# Reshaping a minibinder against CbiX

A histidine on a helix of CbiX, a cobalamin biosynthesis protein from Fusobacteriia, offered a binder two kinds of chemistry: a flat ring to lean on and nitrogens for hydrogen bonds. Nearby lay a second histidine and a largely hydrophobic loop.

Target sequence: MRGILVVGHGSKVLEVNKNFKELIEVLRQKTGRDVRGANLTLAVPMLKDVIQSMYAEGFREITVIPYFLSNGSHVTEHIPKILKEMESNLKNLSFLLESSLLLNSLVIKAIEEKINNN

Starting 72-residue minibinder: NEEIEALEAQADQMEERLEDFEEKTQARIDALKAAGNPDAEPLEDYLFDTEEPAFSILAKIYQRIEELEEQQ

Predicted complex (target, then binder):
């Protein structure tokens, strides 16, 4: 099975984590896909735990999508390290790590539209 | 409410110690990299190996706080 896993930073601010959970549900509704969410820090479910659960469900290829606009935190460097560790520990598991949203054309377009309306 | 306050204090203390450790360790990593010293790499691994379990513990503390707040 091939899975889709969106990764947020996590926060001690509970509203931020709630908004991330809502994003995952919106993505499920809009795409019709089984989109899963995980956090790098400070909030459950954590990235390793979600990967282990997906593996137990039969997922073997997982597309990992970082939900950040910035690479300014060294914590985001944890994603490749965690994925490599999980591949080493779990048979036949592989990942496709997507680029971050930094300078993503659709993000830029959304901001441009707000500029043009003001 | 008293349990929430105790958990918040625990998390604050852990975060403070973790932030101090991270700041000092990253400064050492940066200095080693600037010197071209290969010892930067195992120190990066040490930072990751220390931080990853701490993030998991903090996540559980904040989960418990959320549960207690929902019980109010």
């Amino acid at each position: 099975m091939r899975g889709i896993l969106v990764v947020g930073h996590g926060s001690k601010v509970l509203e931020v984590n709630k908004n991330f959970k809502e994003l995952i549900e919106v993505l499920r509704q809009k795409t019709g896909r089984d989109v899963r969410g995980a956090n790098l820090t400070l909030a459950v479910p954590m990235l390793k735990d979600v990967i282990q659960s997906m593996y137990a469900e039969g997922f073997r290829e997982i597309t990992v999508i970082p939900y950040f606009l910035s690479n300014g935190s060294h914590v985001t460097e944890h994603i490749p390290k965690i994925l490599k560790e999980m591949e080493s520990n779990l048979k036949n598991l592989s990942f496709l790590l997507e680029s971050s949203l930094l300078l993503n054309s659709l993000v830029i377009k959304a901001i441009e539209e707000k500029i043009n309306n003001n | 409410n008293e349990e929430i306050e105790a958990l918040e204090a625990q998390a604050d203390q852990m975060e403070e110690r973790l932030e101090d450790f991270e700041e000092k360790t990253q400064a050492r990593i940066d200095a080693l990299k600037a010197a071209g010293n290969p010892d930067a790499e195992p120190l990066e691994d040490y930072l990751f190996d220390t931080e990853e379990p701490a993030f998991s513990i903090l996540a559980k503390i904040y989960q418990r706080i959320e549960e207690l707040e929902e019980q109010q």

That histidine, the target's His78, met the binder's second helix, which also lay against the target loop from Thr41 to Met46. All structures and effects described here were computed, not measured. Each round made swaps in the binder and compared the result with the baseline, the best design so far.

## Round 1: E8Y and E69I

The binder's Glu8 had no steady contact, and its Glu69 grazed the target's Leu14. Together, the swaps were predicted to stabilize binding, and both entered the baseline. Tyr8 and Ile69 each brushed Leu14, which may prefer hydrophobic neighbors, though neither swap could be credited alone.

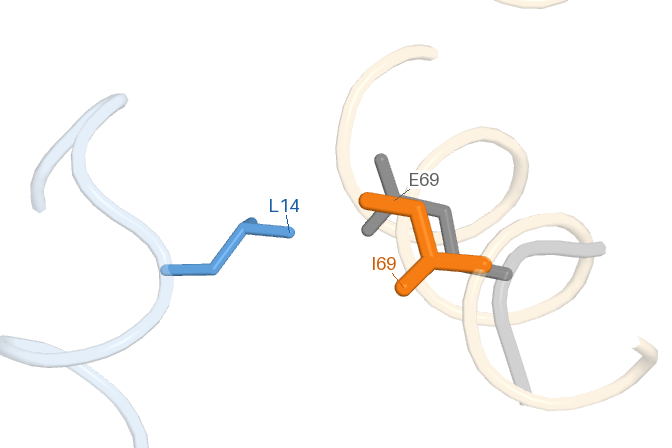
E69I beside the target's Leu14, with the old side chain gray, the new one orange and target residues blue. These views use one predicted model apiece and draw its polar contacts as dashes; a bond that most other predictions lack is treated as absent in the text.

## Round 2: M14I and E52D

The binder's Met14 made no lasting contact, while its Glu52 hydrogen-bonded to the target's His78 and rested against His78 and Ile82. With these swaps, the binder was expected to bind worse. Neither new residue held a contact, and the binder's Glu51 stopped packing against His78. Aspartate may have been too short, although M14I could have contributed.

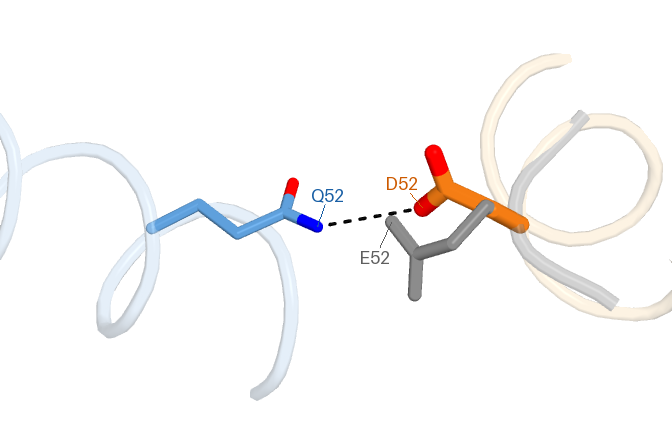
E52D with the target's Gln52, the old binder laid onto the new pose.

## Round 3: A59I

The binder's Ala59 nestled against the target's Leu42, Ala43 and Met46. Against the baseline, the variant's predicted binding was far worse. No reliable binding arrangement emerged, suggesting that the loop left too little room for branched isoleucine.

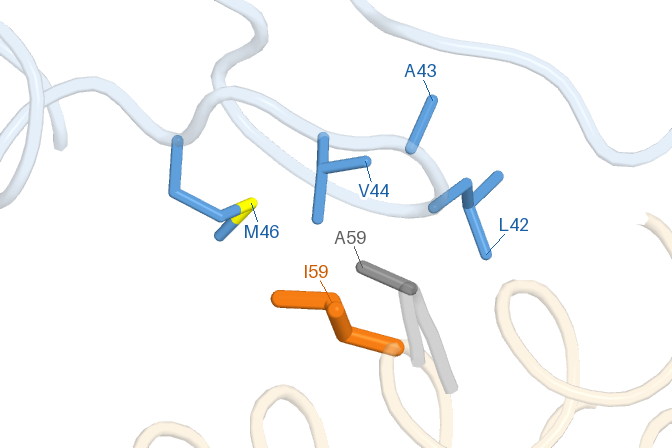
A59I near the target's Leu42, Ala43, Val44 and Met46.

## Round 4: F55Y

The binder's Phe55 lay against the target's Thr41, Val75 and His78. The swap left the modelled hold about as tight as before and was not kept. Tyrosine met the same residues, so its hydroxyl seemed to be tolerated without adding anything.

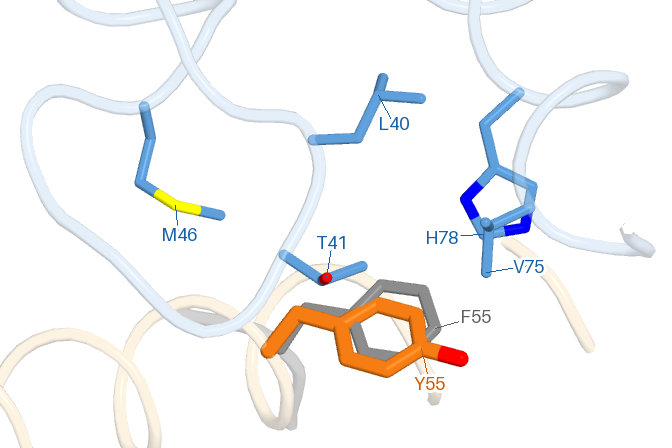
F55Y among the target's Leu40, Thr41, Met46, Val75 and His78.

## Round 5: E51Y

The binder's Glu51 hydrogen-bonded to the target's His74 and His78 and also leaned on the latter. The computed verdict was destabilizing for binding. Tyr51 only skimmed the target's Val75, and the binder's Glu52 and Phe55 lost touch with His78. New salt bridges, from the binder's Glu15 and Asp45 to the target's Lys12 and Lys81 respectively, apparently could not replace a carboxylate linking both histidines.

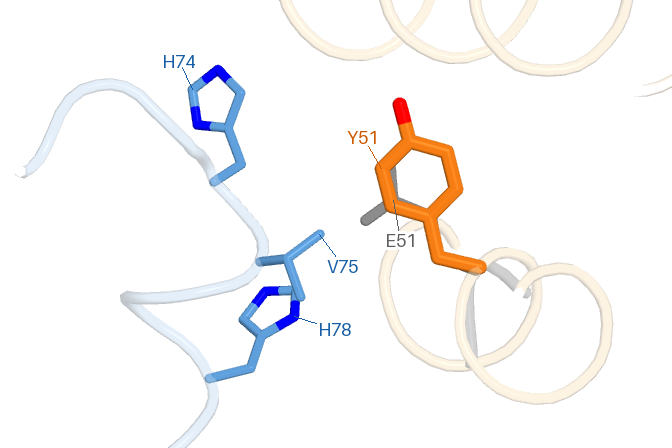
E51Y beside the target's His74, Val75 and His78.

## Round 6: F48R and A59L

The binder's Phe48 covered the target's His78, Lys81 and Ile82, and its Ala59 faced the Leu42 loop. Making both swaps was predicted to leave binding far worse. The complex could not be modelled confidently. Arginine beside Lys81 or leucine crowding the loop could each have been responsible.

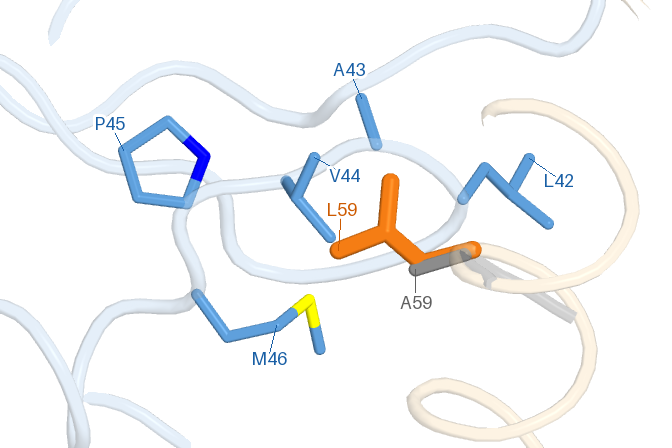
A59L laid onto the earlier design's pose, near the target's Leu42 to Met46.

## Round 7: E15L

On the binder's first helix, Glu15 lightly touched the target's Lys12 and Leu42. The variant was judged better in predicted binding and became the baseline. Leu15 made the same light contacts, so these did not explain the gain. A moderately sized hydrophobic group may simply have suited Leu42 better than a charge.

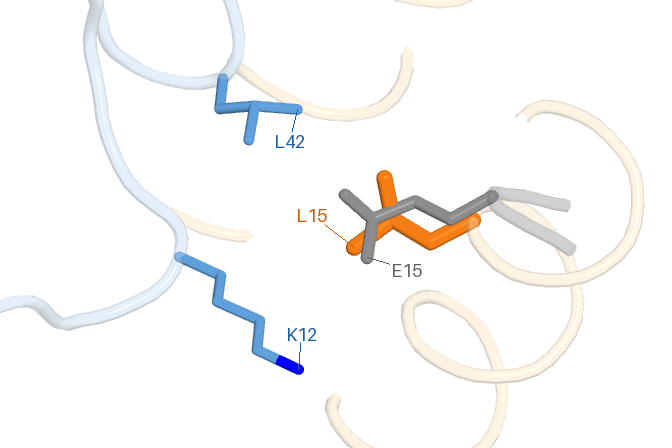
E15L beside the target's Lys12 and Leu42.

## Round 8: F55R and E66Q

The binder's Phe55 now rested on the target's Thr41 and Val75, and its Glu66 formed a salt bridge with the target's Lys21. The modelled hold became far looser, with no dependable placement of the binder. Losing the aromatic ring, the charge pair or both might have caused this.

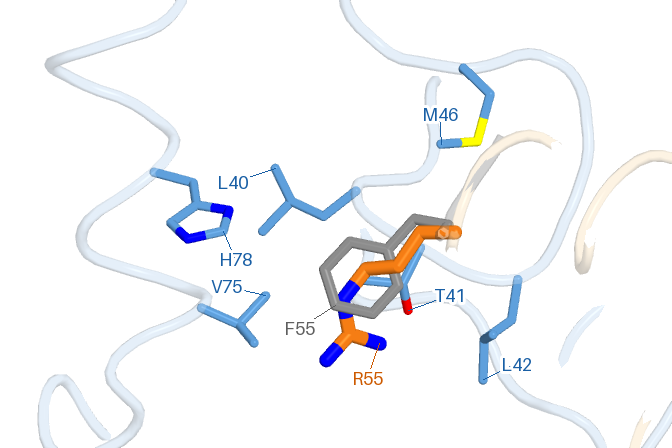
F55R laid onto the earlier design's pose, with target residues including Thr41, Val75 and His78.

## Round 9: L15W

The binder's Leu15 sat just within reach of the target's Lys12 and Leu42. The swap was predicted to be strongly destabilizing for binding. The binder took a different pose, with Trp15 hydrogen-bonding to the target's Thr41 and pressing against Thr41, Val75 and His78. Tryptophan was probably too bulky for the place leucine had occupied.

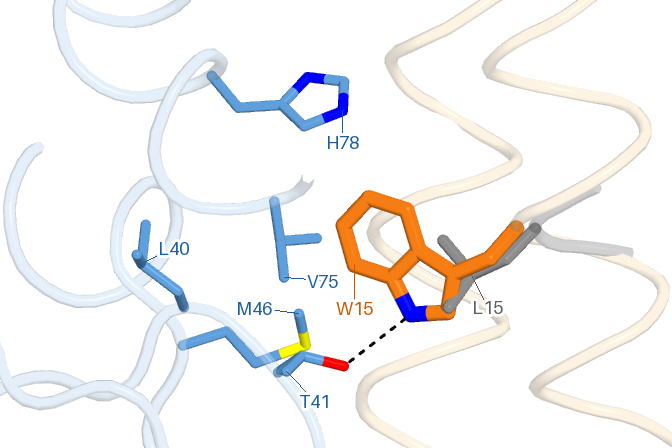
L15W with target residues including Thr41, Val75 and His78, the old binder laid onto the new pose.

## Round 10: G36L and E52D

Gly36, in a binder loop, had no steady contact, while the binder's Glu52 hydrogen-bonded to the target's His78 and touched Ile82. With both replaced, the binder was expected to bind far worse. Its position on the target was uncertain. Aspartate's shorter reach was again a suspect, but losing a flexible glycine might also have strained the fold.

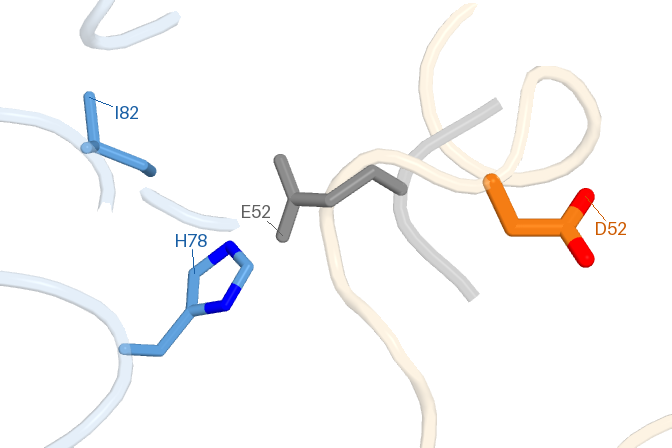
E52D near the target's His78 and Ile82.

## Round 11: E22Q and F48H

The binder's Glu22 touched and hydrogen-bonded to the target's His74, and its Phe48 lay over the target's His78, Lys81 and Ile82. Compared with the baseline, computed binding was far worse, and no convincing complex formed. One swap removed a charge and the other made a ring smaller and more polar, and their effects could not be separated.

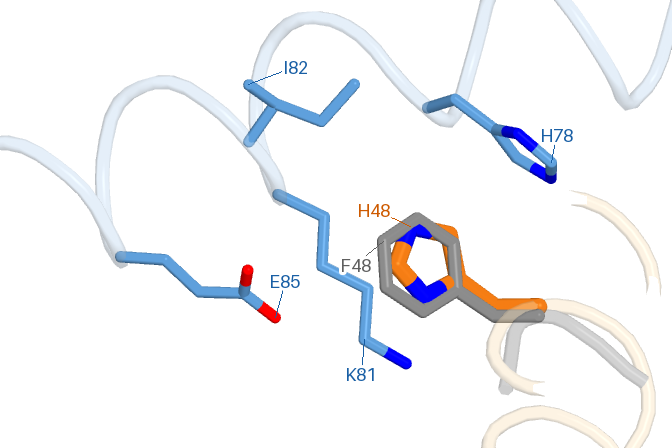
F48H laid onto the earlier design's pose, near the target's His78, Lys81, Ile82 and Glu85.

## Round 12: F48Y

This swap added a hydroxyl to the binder's Phe48, the ring against the target's His78, Lys81 and Ile82. The predicted hold was neither clearly tighter nor looser, so the baseline stood. Tyr48 preserved that packing and added hydrogen bonds to the target's Lys48 and Glu85, which perhaps only replaced bonds to water.

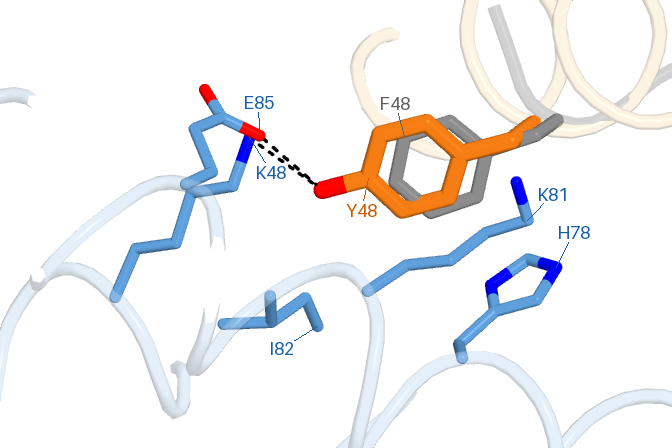
F48Y among the target's Lys48, His78, Lys81, Ile82 and Glu85.

## Round 13: F48D and A59V

The binder's Phe48 still met the target's His78, Lys81 and Ile82, and its Ala59 met Leu42, Ala43 and Met46. The modelled verdict was heavily destabilizing, with no trustworthy pose. Aspartate gave up the ring's packing surface and valine added bulk against the loop, so either could have done the damage.

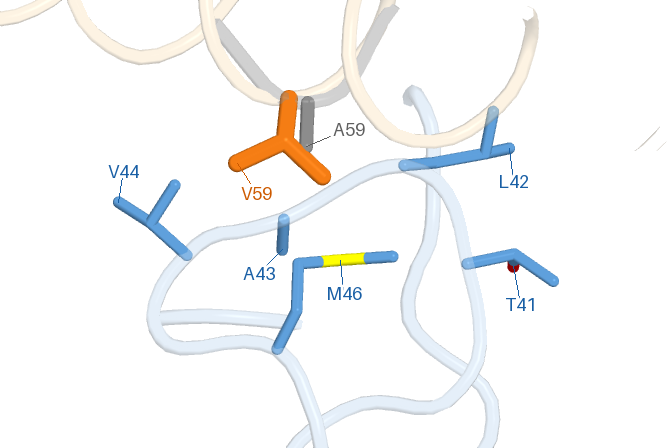
A59V laid onto the earlier design's pose, near the target's Thr41 to Val44 and Met46.

## Round 14: P53K and S56P

The binder's Pro53 had no stable contact, and its Ser56 grazed the target's Met46. With these swaps, the binder was predicted to bind better, and both joined the baseline. Pro56 settled against Met46, while Lys53 held no contact. Proline's nonpolar ring may have suited methionine, but relocating a proline could also have reshaped the helix.

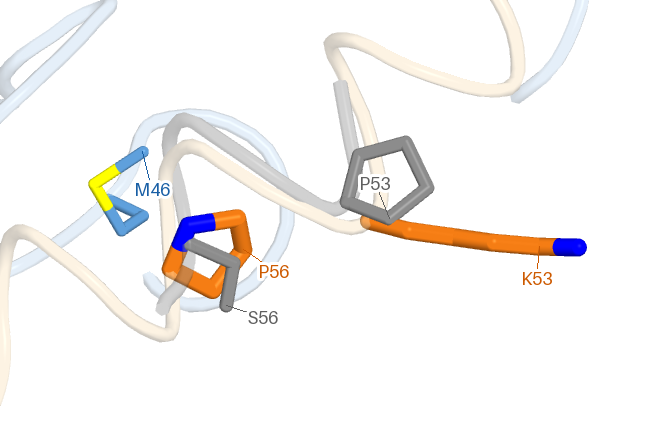
S56P and P53K with the target's Met46.

## Round 15: F55Y

In the new baseline, the binder's Phe55 lay against the target's Thr41 and Val75. The variant's computed binding was judged about equivalent, and phenylalanine stayed. Tyr55 also reached the target's Leu42, and the binder's Glu66 met the target's Leu14, without evident benefit. Either ring seemed adequate here.

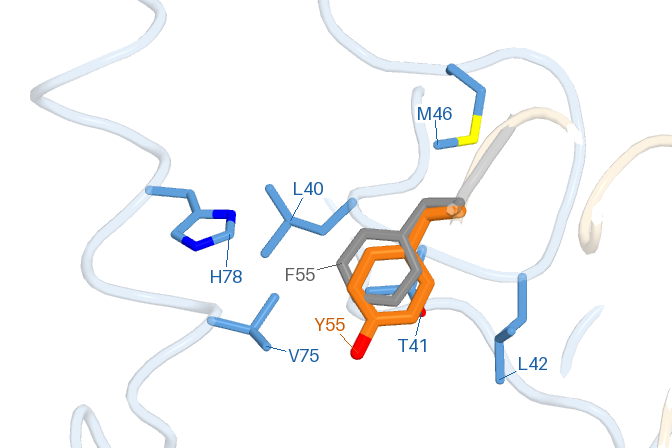
F55Y with target residues including Thr41, Leu42 and Val75.

## Round 16: F55R and I69E

The binder's Phe55 contacted the target's Thr41 and Val75, and its Ile69 brushed the target's Leu14. The predicted hold loosened greatly. Glu69 still grazed Leu14. Arg55 touched Thr41 and His78 and hydrogen-bonded to the latter, while the binder's Glu51 lost its bonds to both target histidines. Arginine may have disrupted that network, though I69E was not ruled out.

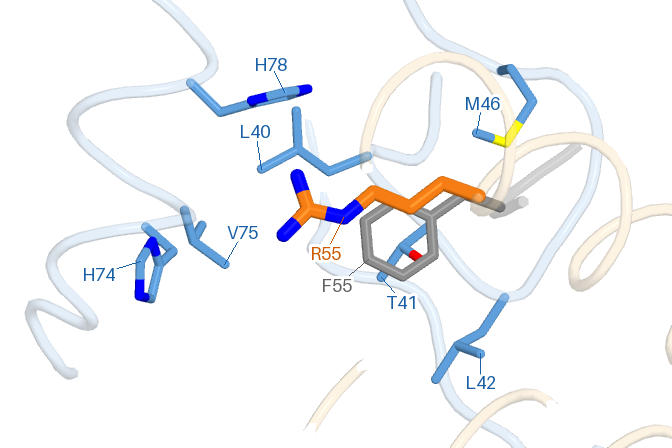
F55R with target residues including Thr41, His74, Val75 and His78.

## Round 17: E16A and K33R

Neither Glu16 nor Lys33, both on the binder's first helix, had a steady target contact. The pair was predicted to be roughly neutral for binding and was not kept. The replacements made no lasting contact either, which probably explained the indifference, although the binder's Glu44 came near the target's like-charged Glu77.

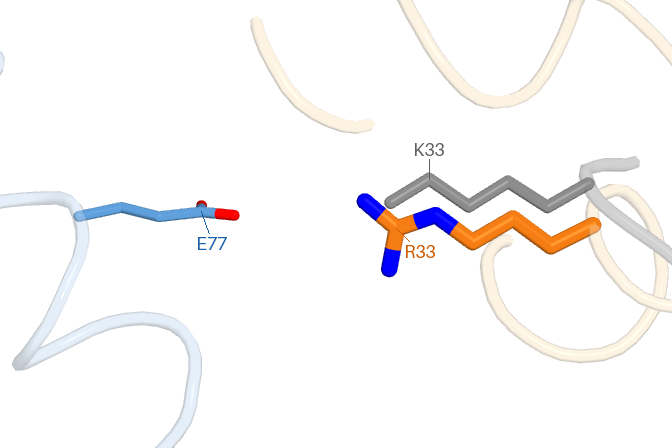
K33R with the target's Glu77.

## The resulting design

The best design came from round 14 and carried E8Y, E15L, P53K, S56P and E69I. Its interface was modelled with confidence, and its predicted binding was far better than the start's.

Final sequence: NEEIEALYAQADQMLERLEDFEEKTQARIDALKAAGNPDAEPLEDYLFDTEEKAFPILAKIYQRIEELIEQQ

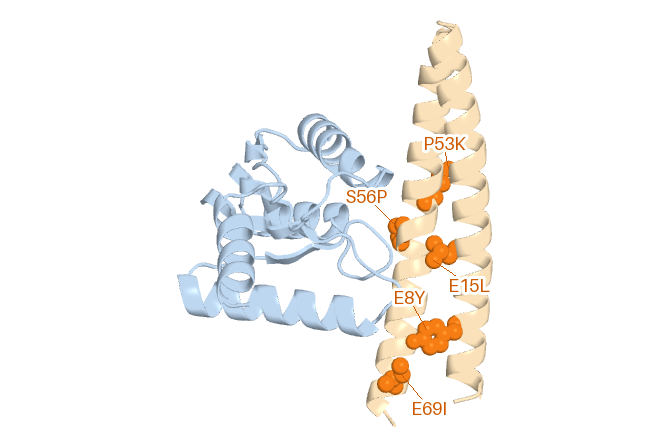
The final complex, with the target pale blue, the binder pale orange and side chains that differ from the start as orange spheres.

## What the target wanted

Around the target's histidines, the predictions favored glutamate at binder position 51, bonding to His74 and His78, and probably the reach of glutamate at 52. They favored phenylalanine or tyrosine at 48, over His78, Lys81 and Ile82, and at 55, against Thr41 and Val75.

Along the target's hydrophobic loop, they favored a small alanine at binder position 59, leucine at 15, and proline at 56 together with lysine at 53. The binder's Leu58, Tyr62 and Gln63 also lined this loop but were never varied. At the edges, its Asp45 and Glu66 paired with the target's Lys81 and Lys21, and the Tyr8 and Ile69 combination was preferred to the original glutamates.

The clearest things to avoid were extra bulk at binder position 59, tryptophan at 15 and tyrosine at 51. Arginine at 55, aspartate at 52, and arginine, histidine or aspartate at 48 also fared poorly in the predictions, though always alongside another swap.